Substitutions in a nanobody against a DUF4177 domain-containing protein

The target is a DUF4177 domain-containing protein from Alphaproteobacteria: MPLYEYKVLPAPTRGRKAPGVKTPEARFALGVEDLLNDMARAGWEYLRTDILPSEERQGLTSTHTVYRSVAVFRREVMVPGTDQTTAADTTPDAAPLPPRSSDMIEID

The starting binder is a nanobody, numbered sequentially along its chain: EVQLVESGGGLVQAGESLRLSCAASGSLFNVYSMGWYRQPPGKQREGVAAIIVDDDIVYAESVKGRFAISKANAKNTVYLQMNSLRPEDTAVYYCKVGSVDGIYWGQGTQVTVSS

In silico complex, binder last:
């Protein structure tokens, strides 16, 4: 049974300017960090970066392979009826709710 | 070069509404987030609302049910409808766009809610 959905985005190509951050390497790291943190606000977990082949048109009559860097994310899929214990974890009996729902994610 | 321009701020009474707009000048590619942050007087900047890739919408708990974020992709514009405003919503509101080609911030628009 699938427990996750996946999202794939082009990997960042540009750095972010910030006070005290002067090198291209550090600016690039801030750009990647911003992507990761924004995706996390919607519950997307970063998994990995990959390079994948893509066959793309070159002009009107030809194609060629382009290798594209991508960032891969996942998020748990909440399927109704497969994990009733999340709602039942708030019942007064001895089955405590795991602290993994919204209390582990803070949106500012 | 991309610039974000906010508009729609102002002074209002508690319980009233405002609509903020943020328009991007220039071309945006591979946008993964469009959203609003605010900085209340004497406090750190905090997130308010965002549209994350594939139209996932998140809100700060303090604004859920009162604020609504939306966008017009053809105009590269994001909106924040702010209803039932309270004095604690007083802040400078900033637009942010995150893209793989750059991260952009507006200069801010003041929202003041008097009691």
């Amino acid at each position: 049974m699938p427990l996750y959905e996946y999202k794939v985005l082009p990997a960042p190509t540009r750095g972010r300017k910030a006070p005290g951050v002067k090198t291209p390497e550090a600016r690039f790291a801030l750009g990647v960090e911003d992507l990761l943190n924004d995706m996390a606000r919607a519950g997307w977990e970063y998994l990995r970066t990959d390079i994948l082949p893509s066959e793309e048109r070159q002009g009107l009559t030809s194609t060629h392979t382009v290798y594209r860097s991508v960032a891969v994310f996942r998020r748990e899929v909440m399927v109704p009826g497969t994990d009733q214990t999340t709602a039942a974890d708030t019942t007064p009996d001895a089955a405590p709710l795991p602290p993994r729902s919204s209390d582990m994610i803070e949106i500012d | 070069e991309v610039q974000l321009v906010e508009s729609g701020g102002g002074l209002v009474q508690a319980g009233e509404s405002l609509r903020l707009s943020c328009a991007a000048s220039g071309s945006l590619f591979n946008v993964y987030s469009m959203g609003w942050y605010r900085q209340p007087p004497g406090k750190q900047r905090e997130g308010v609302a965002a549209i994350i890739v594939d139209d996932d919408i998140v809100y700060a708990e303090s604004v859920k049910g009162r604020f609504a974020i939306s966008k017009a992709n053809a105009k590269n514009t994001v909106y924040l409808q702010m209803n039932s405003l309270r004095p604690e919503d007083t802040a400078v509101y900033y637009c942010k766009v995150g893209s793989v080609d750059g991260i952009y911030w507006g200069q801010g628009t003041q929202v003041t809610v008097s009691s």

Every structure here, and every gain, loss or tie, is a computed estimate rather than a measurement.

Candidate 1. What does Y32→F/S33→T/V100→A do to the starting binder, our first incumbent? Result: It ranks far lower, with no reliable docking. In CDR1, the incumbent's Y32 lies against target D34, L35 and D38 and hydrogen-bonds to D34, while its S33 bonds to target D38. In CDR3, V100 rests on target P10, A11 and P12. The substitutions remove a hydroxyl, add a methyl and trim a hydrophobic group, and any of these could be responsible.

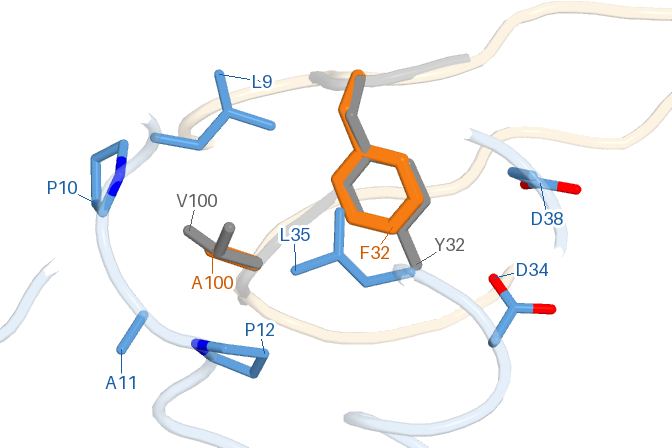
V100→A and Y32→F near target P10, P12, D34 and D38, with old side chains gray, new ones orange and target residues blue. Each close-up shows one of several predicted models, with close polar atoms joined by dashes; the text follows the consensus of the predictions, so the two can differ.

Candidate 2. How does N30→S/Y32→T/D101→N fare? Result: It comes out far behind in the prediction, and its placement is uncertain. Binder N30 leans on target P10, whereas D101 only grazes target T13 and R14. Threonine keeps a hydroxyl at 32 but lacks tyrosine's ring and reach, a plausible cost that cannot be separated from the other changes.

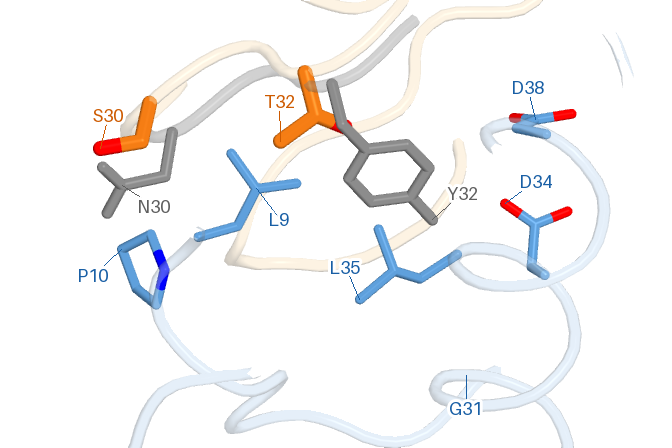
Y32→T and N30→S near target P10, D34, L35 and D38.

Candidate 3. What about D56→V alone, in CDR2? Result: It is predicted to be deleterious, leaving no trustworthy pose. The incumbent's aspartate touches target A42, hydrogen-bonds to W44 and forms a salt bridge with R75. Valine can supply neither polar interaction, which suggests that this site rewards a carboxylate.

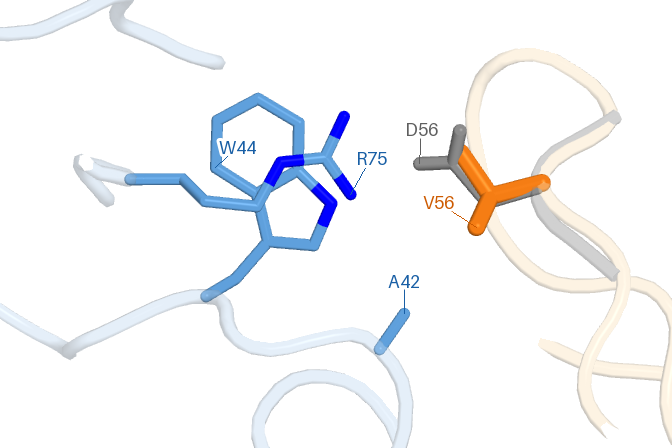
D56→V beside target A42, W44 and R75.

Candidate 4. Where does Y32→N/V53→D/D56→W land? Result: It ranks much lower and cannot be placed with confidence. Binder V53 sits against target K7 and M39; aspartate might complement the lysine but is a poor neighbour for methionine. The candidate also gives up the ring at 32 and the charge facing target R75, so there are several suspects.

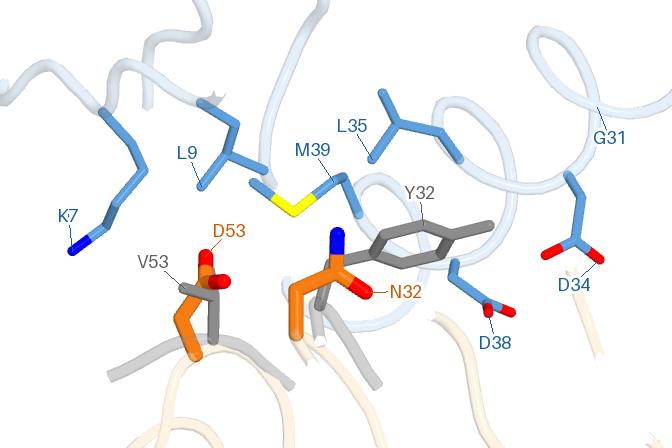
Y32→N and V53→D near target K7, D34, D38 and M39.

Candidate 5. What happens when CDR3 receives G98→Q/D101→L/I103→E? Result: The combination is predicted to be very damaging, and no dependable complex emerges. Binder G98 and D101 merely brush the target, but I103 nestles against target R16 and D34. Glutamate there could attract the arginine yet repel the aspartate, and replacing glycine may restrict the loop.

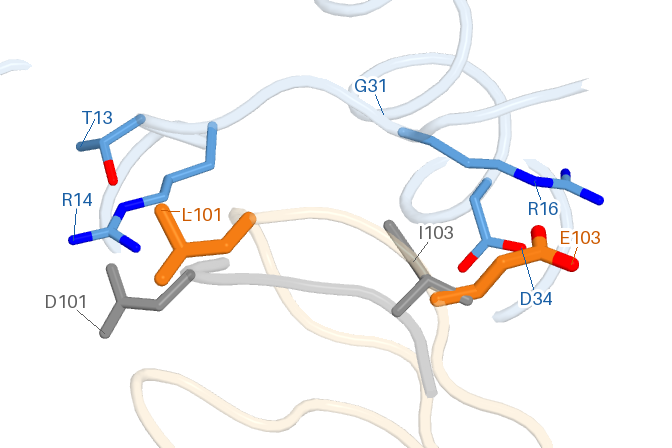
I103→E and D101→L near target T13, R14, R16 and D34.

Candidate 6. What is the effect of Y32→F/D56→Y/V58→I? Result: It falls far behind in the prediction, without a credible pose. Binder V58, which contacts target R41 and A42, grows only modestly. Position 56 again loses the charge that pairs with target R75, and 32 loses its hydroxyl, though their shares of the decline are unknown.

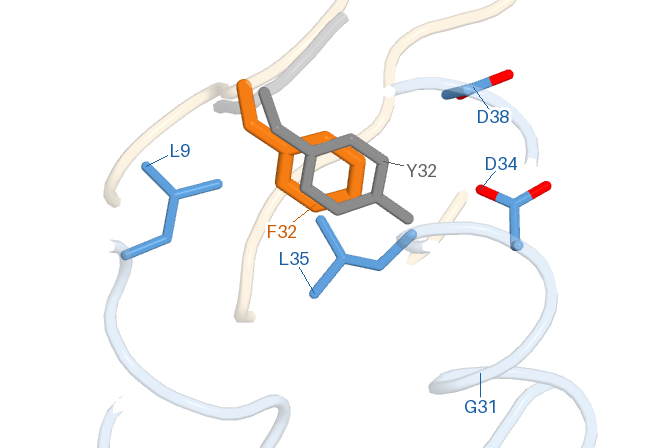
Y32→F near target D34, L35 and D38.

Candidate 7. How does N30→S/I52→T/K96→R compare? Result: It is expected to hurt severely, and the docking is unresolved. The incumbent's K96 forms salt bridges with target D34 and D38, and its I52 lies across target D38, M39 and A42. Arginine preserves the charge in a different shape, threonine offers less hydrophobic surface, and serine shortens the side chain beside target P10. None is tested alone.

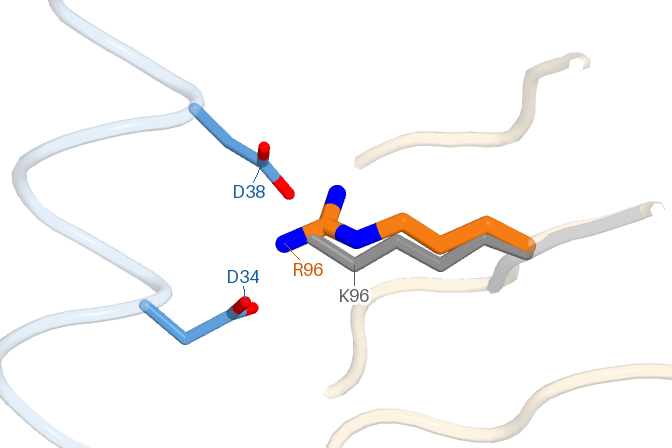
K96→R beside target D34 and D38.

Candidate 8. What follows from Y32→R/S33→T/I103→L? Result: This candidate ranks far lower, with no convincing arrangement on the target. Arginine at 32 might seem suited to acidic target D34 and D38, but tyrosine also covers hydrophobic L35. Altered branching at binder 33 and 103 could disturb the fit too, so arginine cannot take sole blame.

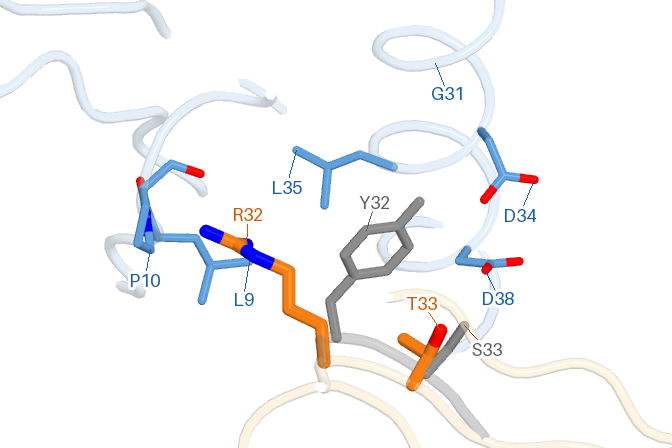
Y32→R and S33→T near target D34, L35 and D38.

Candidate 9. What does Y59→L do in CDR2? Result: It is predicted to be neutral. The pose moves, but neither side chain keeps a lasting contact with the target, which probably explains the tolerance. The starting design remains the incumbent.

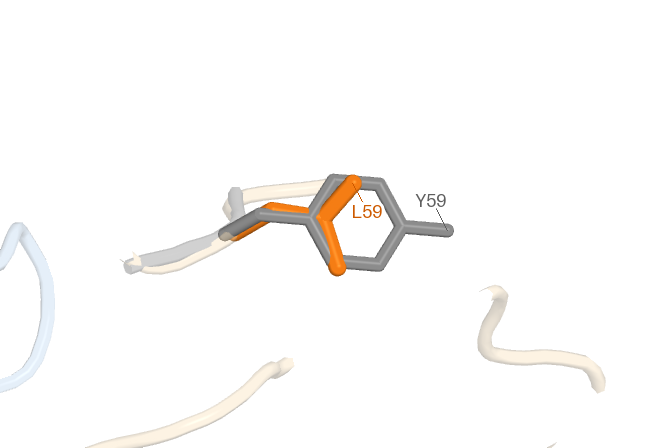
Y59→L, with the old binder laid onto the new pose and no target residue near enough to draw.

Candidate 10. How is I52→R received on its own? Result: It is predicted to be strongly deleterious, and no reliable pose is found. Target D38 offers an opposite charge, but the incumbent's isoleucine also fits against target M39 and A42. A long, charged side chain probably suits this compact, partly hydrophobic patch poorly.

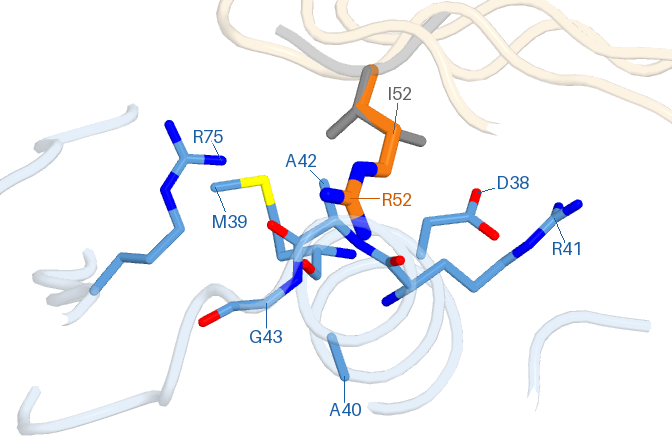
I52→R near target D38, M39, R41 and A42.

Candidate 11. What comes of Y32→L/D54→Y/D101→T? Result: It ranks much lower, with its position on the target in doubt. Tyrosine cannot reproduce the salt bridge from binder D54 to target K7, and leucine lacks the ring and hydroxyl of binder Y32. With 101 changing too, this does not show that the K7 pairing is required.

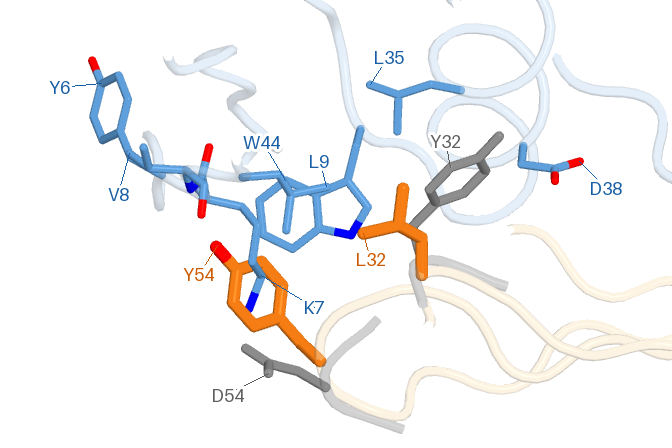
Y32→L and D54→Y near target K7, L35 and D38.

Candidate 12. Where does I52→Y/V58→R/I103→S leave the binder? Result: It comes out far behind in the prediction and has no dependable docking. Tyrosine may crowd the patch around target M39, arginine at 58 brings like charge toward target R41, and serine offers less surface to target R16 and D34. Each is a possible cause.

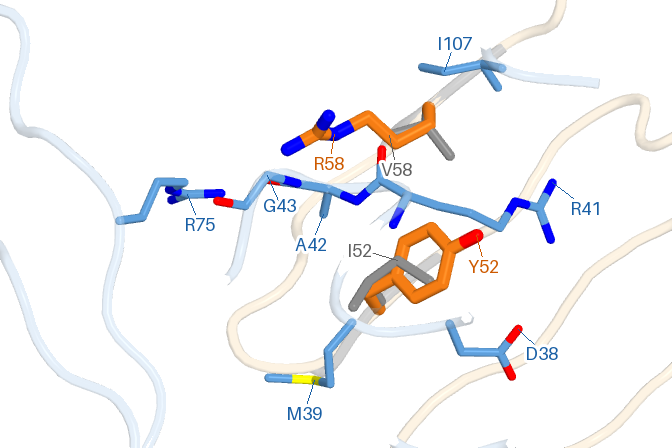
V58→R and I52→Y near target D38, M39, R41 and A42.

Candidate 13. What does S33→N alone change? Result: It is expected to hurt greatly, and the modelled pose is unreliable. Binder S33 sits against target D38 and hydrogen-bonds to it. Asparagine can donate hydrogen bonds as well, so size and geometry seem to matter here. That would also fit the earlier candidates carrying threonine.

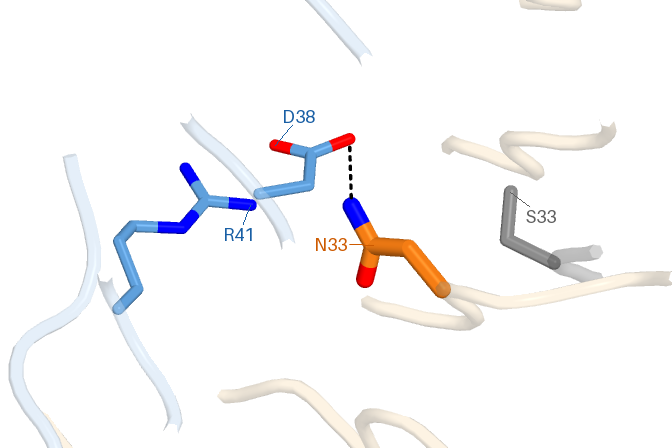
S33→N beside target D38 and R41.

Candidate 14. How does I52→L/D56→E/I103→R turn out? Result: It ranks far lower and yields no trustworthy complex. Leucine reshapes the contact with target M39, glutamate lengthens the acid facing target W44 and R75, and arginine puts positive charge near target R16 as well as D34. The first two keep their chemical class, but the third prevents a separate verdict on them.

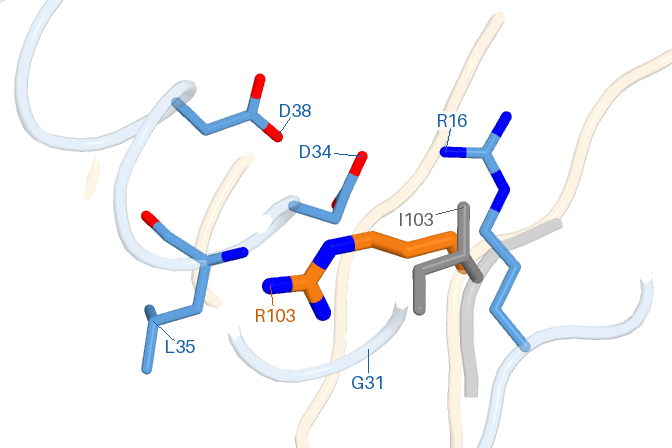
I103→R near target R16, D34 and D38.

Candidate 15. What about D55→T in CDR2? Result: It is predicted to be beneficial and becomes the incumbent. Neither residue at 55 holds a steady target contact, so direct interactions do not explain the gain. The pose shifts: binder V53 reaches target L9, and V100 adds a backbone hydrogen bond to target T13. The salt bridge from binder D54 to target K7 disappears and is apparently dispensable.

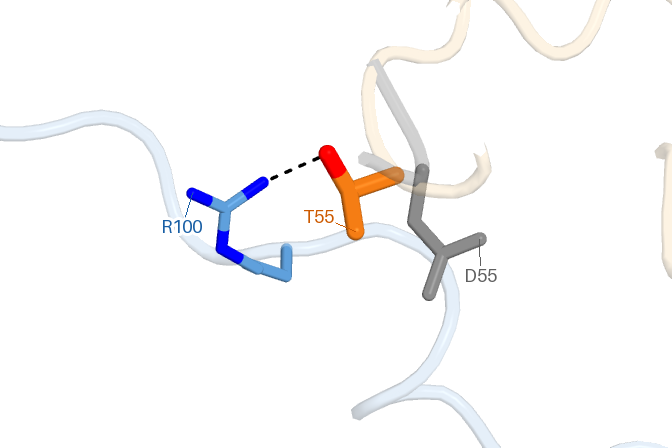
D55→T near target R100, with the old binder laid onto the new pose.

Candidate 16. With T55 carried forward, what does F29→S/V58→W/V100→P do? Result: It comes out far ahead in the prediction and replaces the incumbent. Binder 29 has no lasting target contact before or after. W58 keeps valine's contact with target R41, a side chain that suits aromatic rings, but lets go of A42. P100 gives up packing against target P10, A11 and P12, yet retains backbone hydrogen bonding to T13 and extends it to R14, perhaps by stiffening the loop. As the pose shifts, binder Y32 loses its bond to target D34 and contact with D38, gaining L9, P12 and a hydrogen bond to the P10 backbone. Binder I103 leaves target R16. No single substitution can be credited.

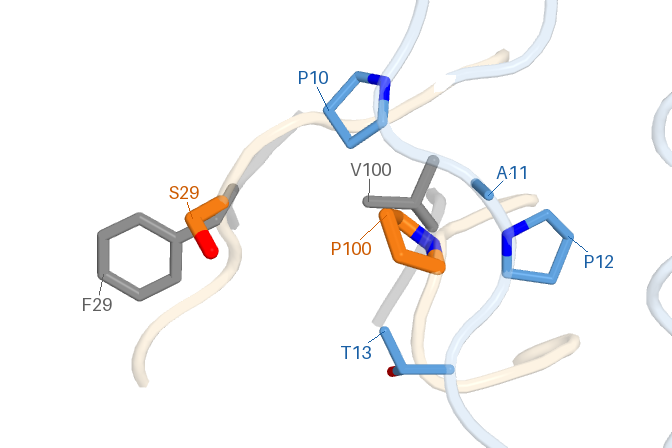
V100→P and F29→S, with target P10, A11, P12 and T13 drawn.

The best design overall carries F29→S/D55→T/V58→W/V100→P, ranks far above the start and has a confidently predicted interface: EVQLVESGGGLVQAGESLRLSCAASGSLSNVYSMGWYRQPPGKQREGVAAIIVDTDIWYAESVKGRFAISKANAKNTVYLQMNSLRPEDTAVYYCKVGSPDGIYWGQGTQVTVSS

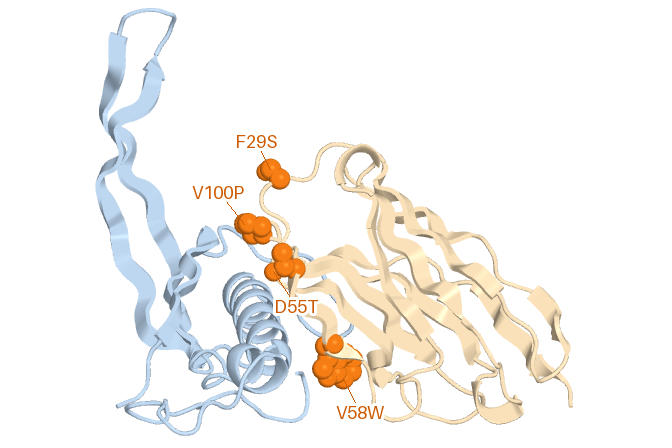
The final complex, with the target pale blue, the binder pale orange and side chains that differ from the start as orange spheres.

What does this target want from a binder? Along its helix, the predictions favor a small serine at binder 33 for target D38 and a compact hydrophobic isoleucine at 52 for D38, M39 and A42. They also favor aspartate at 56 for target W44 and R75. Single substitutions support these choices, and argue against asparagine at 33, arginine at 52 and valine at 56.

The remaining preferences rest on modelled contacts and combined substitutions. Binder K96 supplies positive charge to target D34 and D38, while framework Y37 hydrogen-bonds to target R41 and W58 lies against it. Binder Y32 offers a ring to target L9, P12 and L35, and every candidate replacing it ranks far lower. Hydrophobic V53 covers target K7, L9 and M39, and binder N30 touches target P10. In CDR3, P100 pairs with the backbone of the target's T13–R14 loop, D101 forms a salt bridge with target R14, I103 meets target L30 and D34, and Y104 rests on target R16.

The predictions favor preserving these shapes and avoiding charged substitutions chosen only because an opposite charge is nearby. They leave more room for change outside the direct contacts, where leucine at binder 59 is tolerated and threonine at 55 is expected to help.